Substitutions in an antibody Fv directed at ribosomal protein L29

The starting design is an antibody Fv that sits against helices of its target, 50S ribosomal protein L29 from the TACK group. Nothing here was assayed: all structures and effects on binding are predicted by a model.

Target: MSSDDILEEIGDELTPEQRFELTTRVPKEFEKKFLEQKLAELGTKAYELHKSGRLHEEAEIRRRMEQIRQVLRRLSQ

Starting design: VH: DVQLVESGGGLVQPGGSRKLSCAASGFTFSSYSMHWVRQAPEMGLEWVAYISYDGSEKYYGDTVKGRFTISRDNPKNTLFLQMTSLRSEDTAMYYCARDNGSGSSIAAPLDYWGQGTSVTVSS VL: NIMLTQSPSSLAVSAGERVTMSCKSTQSGDDSADVDDFMAWYQQKPGQSPKLLIYWEFLRYSGVPDRFTGSGSGTDFTLTINSVQPEDLAVYYCHQFWGPHTFGGGTKLEIK

Computed backbone of the complex, before any changes:
Amino acid sequence: MSSDDILEEIGDELTPEQRFELTTRVPKEFEKKFLEQKLAELGTKAYELHKSGRLHEEAEIRRRMEQIRQVLRRLSQ
Amino acid sequence: DVQLVESGGGLVQPGGSRKLSCAASGFTFSSYSMHWVRQAPEMGLEWVAYISYDGSEKYYGDTVKGRFTISRDNPKNTLFLQMTSLRSEDTAMYYCARDNGSGSSIAAPLDYWGQGTSVTVSS
Amino acid sequence: NIMLTQSPSSLAVSAGERVTMSCKSTQSGDDSADVDDFMAWYQQKPGQSPKLLIYWEFLRYSGVPDRFTGSGSGTDFTLTINSVQPEDLAVYYCHQFWGPHTFGGGTKLEIK
Repeated sequence: MSSDDILEEIGDELTPEQRFELTTRVPKEFEKKFLEQKLAELGTKAYELHKSGRLHEEAEIRRRMEQIRQVLRRLSQ
Repeated sequence: DVQLVESGGGLVQPGGSRKLSCAASGFTFSSYSMHWVRQAPEMGLEWVAYISYDGSEKYYGDTVKGRFTISRDNPKNTLFLQMTSLRSEDTAMYYCARDNGSGSSIAAPLDYWGQGTSVTVSS
Repeated sequence: NIMLTQSPSSLAVSAGERVTMSCKSTQSGDDSADVDDFMAWYQQKPGQSPKLLIYWEFLRYSGVPDRFTGSGSGTDFTLTINSVQPEDLAVYYCHQFWGPHTFGGGTKLEIK
């Protein structure tokens, strides 16, 4: 099972540190691409929630996005 | 290598129509959302249109909504922009661009751009 | 829609100098103009199309040299070039992709 498979299935139950450790098992380029795509998906969802006035749900999505951005920052170091 | 090649520009009269094409190669075109962005000589960059990977979702900038239609032919790896009711302010270099997202996400940066095709609207 | 204002409009520096340029977002009405996560920077060299440099505020795109860094928060964003090289002659554009996509007016960088 790839890191992408694990993140897809249970990513929401992992801490940023656990997700980071998981992503170091696969080539960084594939991990990076997966996380970039997830950011765009979440960002689009956050915008839709914002337009609908569902601000609590938007805030939770933005928090998840921040976790992913920090993982990407560490992968780029 | 990812390549995007625009064509179909040229001189057109106000009120006229023009269809731009963008030929894509070097990536799985049918997996990516695509955009048109334009650049006028004295103005900066302006986002024009978005289309999802399968063509099911389309969005337009306010200045072109109702006049321009984005479309794609995935078997032919080609993106299109049908322009109608052209105005002098539509004069620009038109770029096609690939977004960095998942194919269904409009909120993404644009990681590859073509060389552009020039459209001049002049009487 | 969110407007992006870049400053300065142009600047000239010597090779090896540090350059910082600014991008600020504004929005009419009561909606937030906070595009903190949803910011990108592009480099457009003379006669070329734009190329992605920085995305998601601070991430460097593949192949972009370490001398380019993005930073900012809320409505205020910066692109920094730590040691400018002759090949960095270009116009730099900021881009927000939170709502309807918009671009800044550009900052032209010249090398003395």

Binder residues are marked HC (heavy chain) or LC (light chain), unmarked residues are the target's, and numbering is sequential along each chain. CDR-H3 lies along A40 to T44, with backbone hydrogen bonds from HC I106 and HC A107 to T44. Light-chain aromatics cover L39, G43, Y47 and M65, while LC D37 and LC E57 form salt bridges with R69. Each round modifies the incumbent, the best design so far.

Round 1 combines HC S105Q and LC W56L. The serine rests on A40, and the tryptophan on L39, A40 and M65. The resulting complex is predicted to be looser than the incumbent's. The glutamine shifts to E41, the leucine covers E36 and L39, and both backbone bonds to T44 disappear. Uncovering A40 and M65 may contribute.

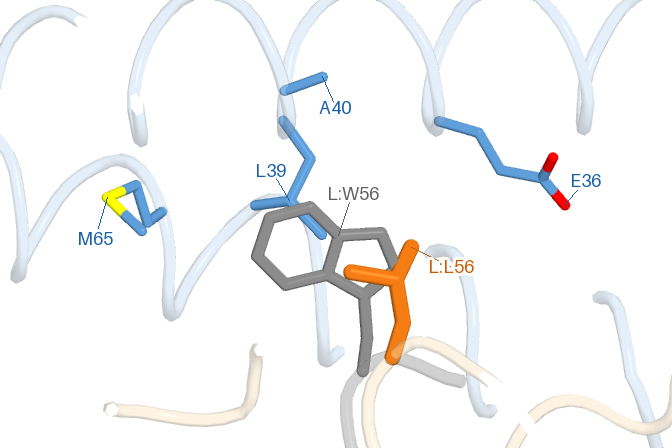
LC W56L near E36, L39, A40 and M65, with the old side chain gray, the new one orange and target residues blue. The close-ups each come from a single predicted structure, whose polar contacts are dashed; the text goes by what most predictions agree on, which may be fewer bonds.

Round 2 makes HC S105A, beside A40, and HC A107P, where alanine contacts G43 and bonds to T44. The binder ends up with far worse predicted binding. It cannot be placed reliably, so contacts offer no explanation, although proline's missing amide hydrogen could disrupt backbone bonding.

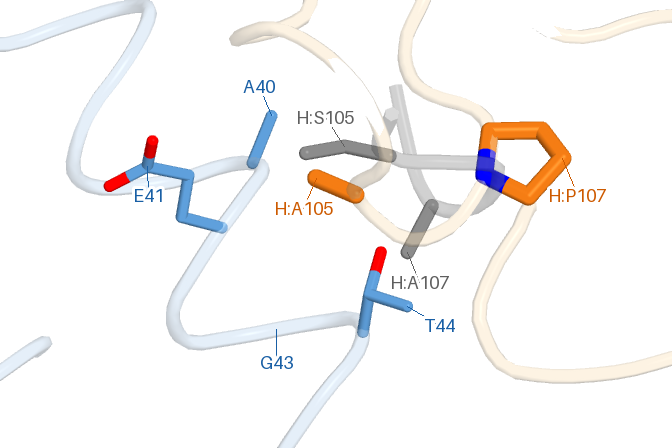
HC A107P and HC S105A, overlaid on the earlier pose near A40, G43 and T44.

Round 3 introduces HC N100F, LC D37V and LC L59Y. The asparagine grazes K33, E36 and Q37, the aspartate pairs with R69, and the leucine meets L72. The variant's modelled binding falls far below the incumbent's. The phenylalanine contacts E36 and the tyrosine spans L72, R73 and S76, but the valine has no steady partner. Lost packing on T44, M65 and R69 may outweigh the gains.

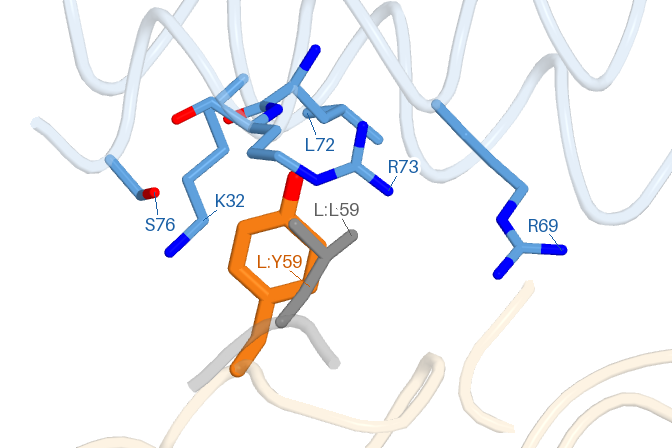
LC L59Y with R69, L72, R73 and S76.

Round 4 pairs HC G101S, near Q37 and A40, with LC F38Y, whose original ring lies on G43 and M65. The pair is predicted to weaken binding greatly. The serine only brushes A40, while the tyrosine bonds to the G43 backbone and leaves M65. Both CDR-H3 backbone bonds to T44 vanish. A hydroxyl may suit this nonpolar patch poorly.

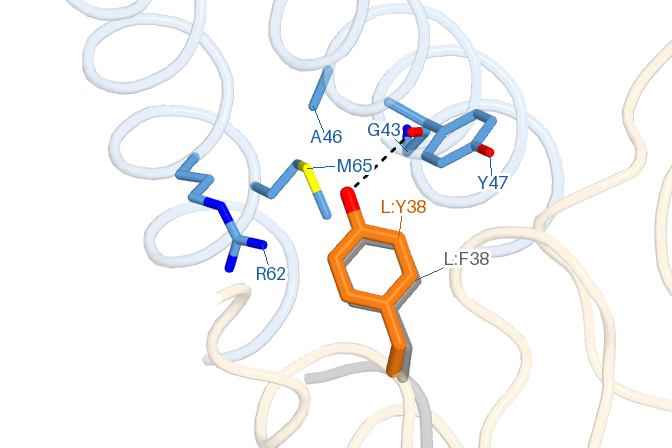
LC F38Y with G43, Y47, R62 and M65.

Round 5 tries HC S102K, where serine touches E41, and LC F38L, at the ring bridging G43 and M65. Computed binding afterward is sharply reduced. The lysine merely skims Q37, and the leucine keeps M65 but loses G43. Neither leucine nor tyrosine spans both residues, suggesting that phenylalanine fits best, though neither is tested alone.

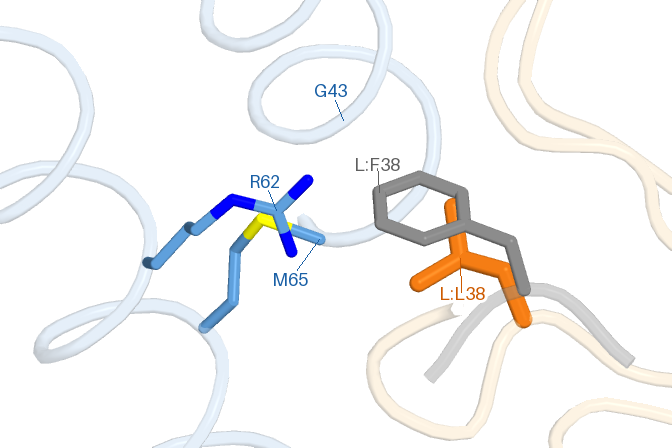
LC F38L with G43, R62 and M65.

Round 6 combines HC I106L, at a backbone bond to T44, with LC D37M, replacing the aspartate that pairs with R69 but lies near E66. The complex is predicted to be tighter, and this variant becomes the incumbent. The leucine keeps the bond, and the methionine makes no lasting contact. Nearby, LC D36 and LC F38 engage R62, and LC P100 meets Y47. Relieving repulsion from E66 may help, although removing that charge does not suffice in round 3.

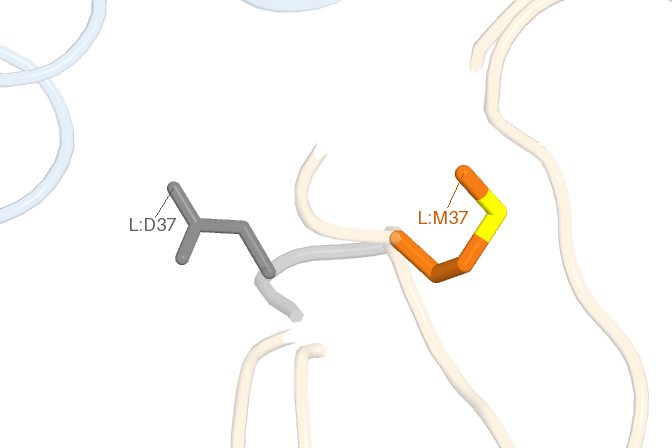
LC D37M, with the old binder overlaid on the new pose and no target residue close enough to draw.

Round 7 makes HC G101A and HC S102T, both at residues that graze Q37 and A40. The binder is expected to bind about as well as before, and the incumbent stays. The threonine hydrogen-bonds to Q37 and HC L106 gains packing, perhaps offsetting HC A107's lost hold on T44.

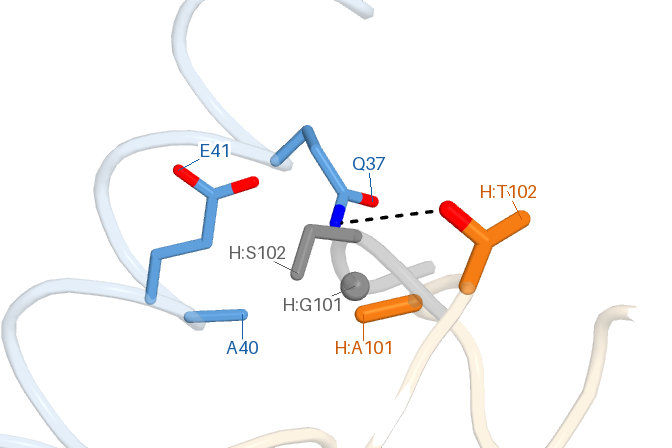
HC S102T and HC G101A with Q37, A40 and E41.

Round 8 introduces HC S105H, LC E57Y and LC G99D, at residues that respectively contact A40, pair with R69 and brush Y47. In predicted binding, the variant greatly underperforms the incumbent. Its placement is uncertain, but tyrosine cannot form the R69 salt bridge, which is one plausible cost.

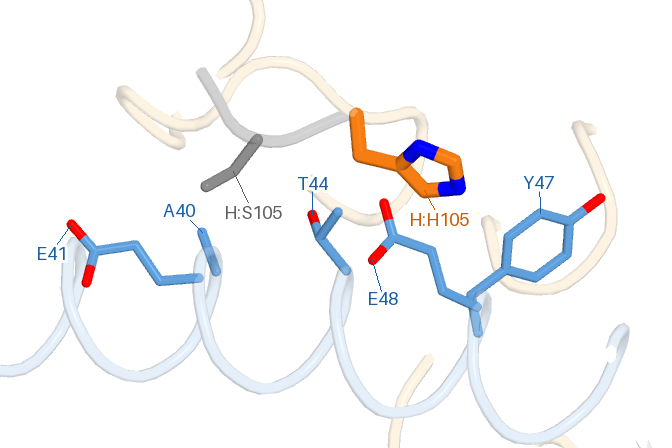
HC S105H with A40, E41, T44 and Y47.

Round 9 pairs HC L106P, at a backbone bond to T44, with LC Y55R, where a framework tyrosine lies against E36 and hydrogen-bonds to it. These substitutions are predicted to weaken binding greatly. The arginine forms a salt bridge with E36 and the proline touches T44, but both backbone bonds there are gone. The new charge pair apparently cannot compensate.

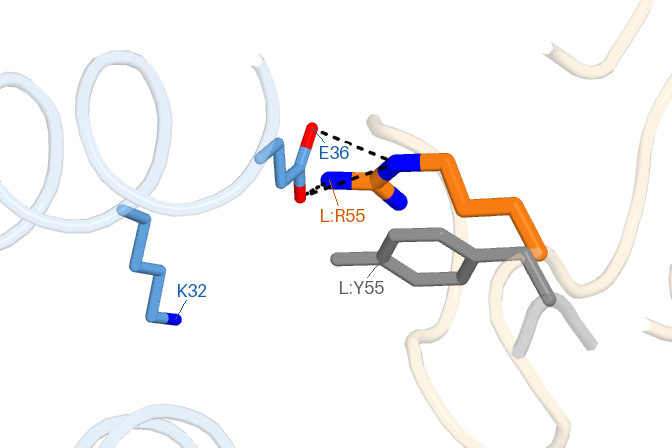
LC Y55R with K32 and E36.

Round 10 tries LC D36W, at a backbone bond to R62, and LC G99Y, at a faint contact with Y47. Computed binding is essentially unchanged, so neither is kept. The tryptophan covers R62 and M65, and the tyrosine meets Y47. These gains may be cancelled by HC A107 losing its packing against G43 and T44.

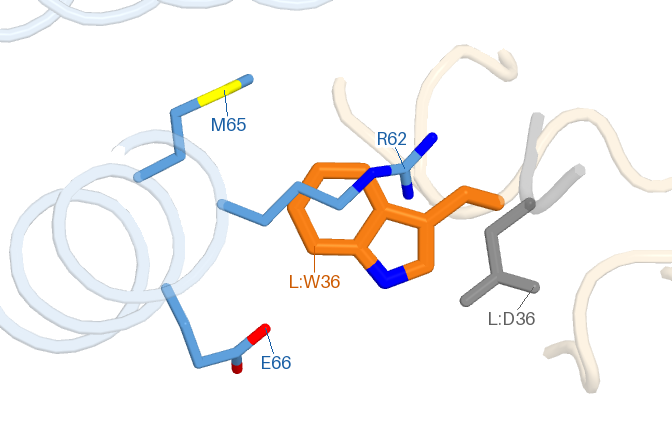
LC D36W with R62, M65 and E66.

Round 11 combines HC Y32L, HC S105M and LC L59V. The tyrosine bonds to K33, the serine rests on A40, and the leucine spans L72 and R73. The modelled complex is far looser than the incumbent's. Neither new heavy-chain residue holds a contact, the valine reaches only L72, and both backbone bonds to T44 break. The losses probably add up.

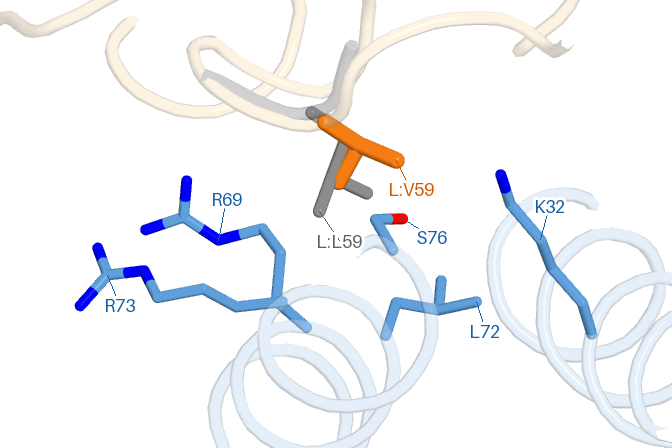
LC L59V with R69, L72 and R73.

Round 12 makes HC S105H, LC E57D and LC G99W, revisiting the contacts with A40, R69 and, faintly, Y47. The binder ends up binding far worse in the model. The aspartate preserves the salt bridge and the tryptophan meets Y47, but the histidine leaves A40 and LC P100 loses Y47. Every replacement of HC S105, small or large, accompanies a decline, suggesting that serine suits this loop, although none is isolated.

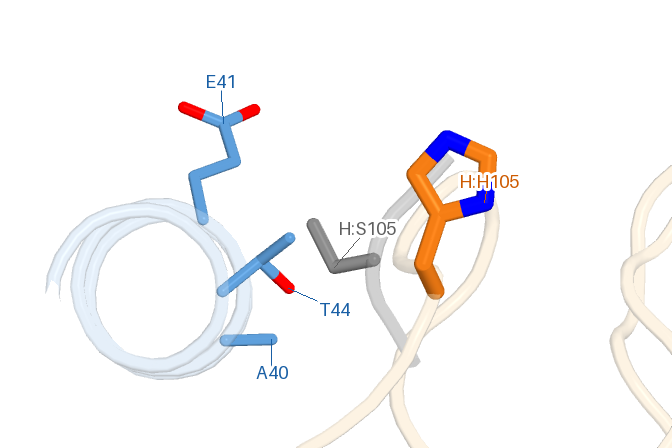
HC S105H with A40, E41 and T44.

Round 13 introduces HC L106I, LC A33P and LC D36R. The leucine and aspartate make backbone bonds to T44 and R62 respectively, while the alanine has no steady contact. The variant's predicted binding outperforms the incumbent's, and all three substitutions carry forward. The restored isoleucine keeps its bond, LC D34 takes over the bond to R62, and HC N100 engages E36. The proline only grazes H50 and the arginine sits near the like-charged R69, so the benefit may come indirectly from a reshaped CDR-L1.

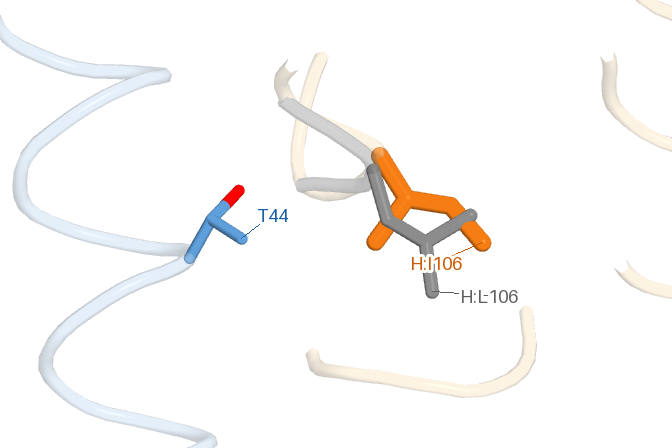
HC L106I with T44.

Round 14 pairs HC D99N, at a residue without stable target contact, with HC S102T, where serine skims Q37, A40 and E41. The pair is predicted to weaken binding. The threonine gains a hydrogen bond to Q37, so the contacts do not explain the decline. The aspartate might support the loop's shape.

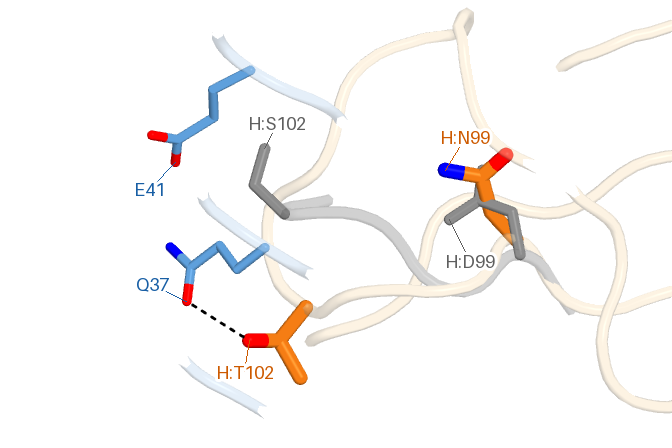
HC S102T and HC D99N with Q37 and E41.

Round 15 tries LC D31E, LC P33I and LC D34S. The first aspartate bonds to H50, the proline brushes H50, and the second aspartate makes a backbone bond to R62. Computed binding is greatly reduced. The glutamate retains H50, and both isoleucine and serine contact R62, yet HC N100 releases E36 and HC I106 loses its T44 bond. Altering CDR-L1 may shift how the whole Fv sits.

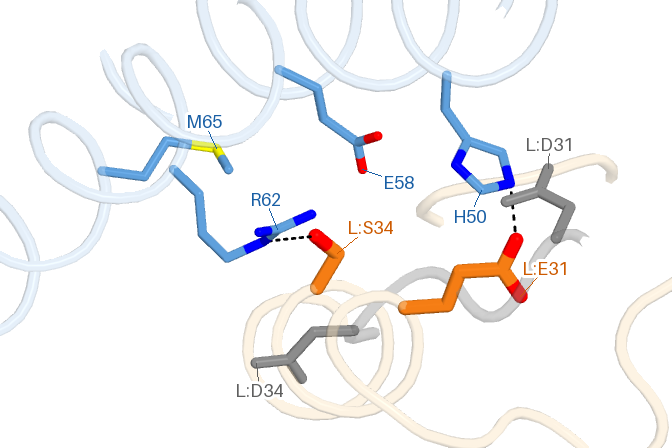
LC D34S and LC D31E near H50 and R62, with the old binder overlaid on the new pose.

Round 16 combines HC Y32H, at the hydrogen bond to K33, with HC S102A and LC G99R, at light contacts around Q37 and Y47 respectively. The complex is expected to be looser than the incumbent's. None of the new residues engages firmly, and HC A107 lets go of G43 and T44, which with the lost K33 bond may account for the result.

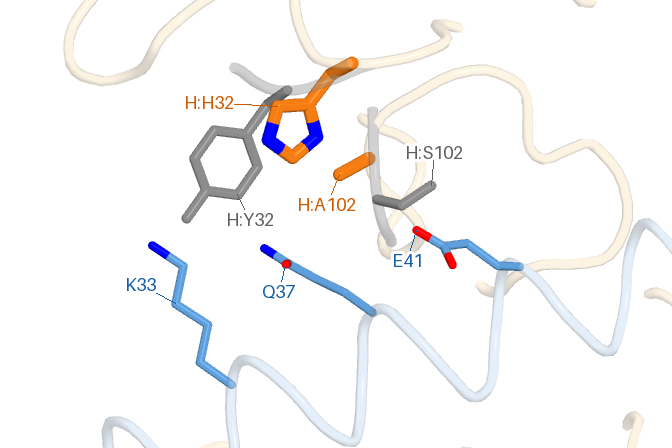
HC S102A and HC Y32H with K33, Q37 and E41.

The best design overall comes from round 13 and is predicted to bind far better than the start, with a confidently modelled interface. Its net substitutions are LC A33P, LC D36R and LC D37M, and the methionine now lies against R62, M65 and R69.

Final design: VH: DVQLVESGGGLVQPGGSRKLSCAASGFTFSSYSMHWVRQAPEMGLEWVAYISYDGSEKYYGDTVKGRFTISRDNPKNTLFLQMTSLRSEDTAMYYCARDNGSGSSIAAPLDYWGQGTSVTVSS VL: NIMLTQSPSSLAVSAGERVTMSCKSTQSGDDSPDVRMFMAWYQQKPGQSPKLLIYWEFLRYSGVPDRFTGSGSGTDFTLTINSVQPEDLAVYYCHQFWGPHTFGGGTKLEIK

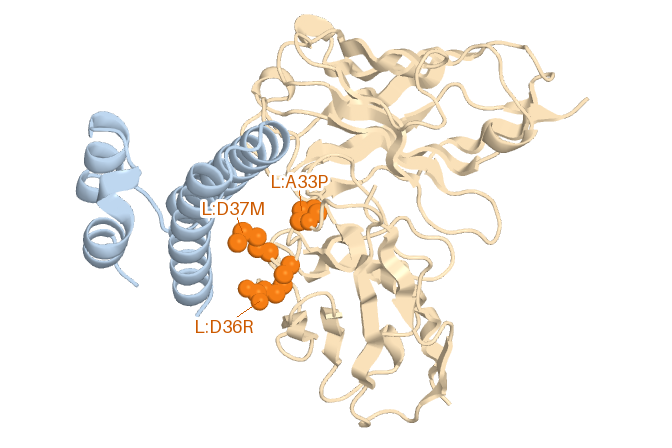
The final complex, with the target pale blue, the binder pale orange and side chains that differ from the start as orange spheres.

The predictions favor a CDR-H3 that lies close to the target helix, with serine at HC 105 against A40, isoleucine or leucine at HC 106, and alanine at HC 107, the latter two bonding to T44 through their backbones. They favor aromatic or aliphatic cover from LC F38 and LC W56 around L39, G43 and M65, from LC W98 at Y47, and from LC F58 and LC L59 at R69 to R73. Polar partners complete the interface: HC Y32 for K33, HC N100 and LC Y55 for E36, LC D31 for H50, the LC D34 backbone for R62, and acidic LC E57 for R69. In CDR-L1, they prefer LC P33, LC R36 and LC M37 as a set. Because substitutions always come in groups, individual cautions remain tentative, but the predictions argue against proline at HC 106 or HC 107, replacing HC S105, altering the contacting aromatics, and adding bulk at the expense of the fit around T44.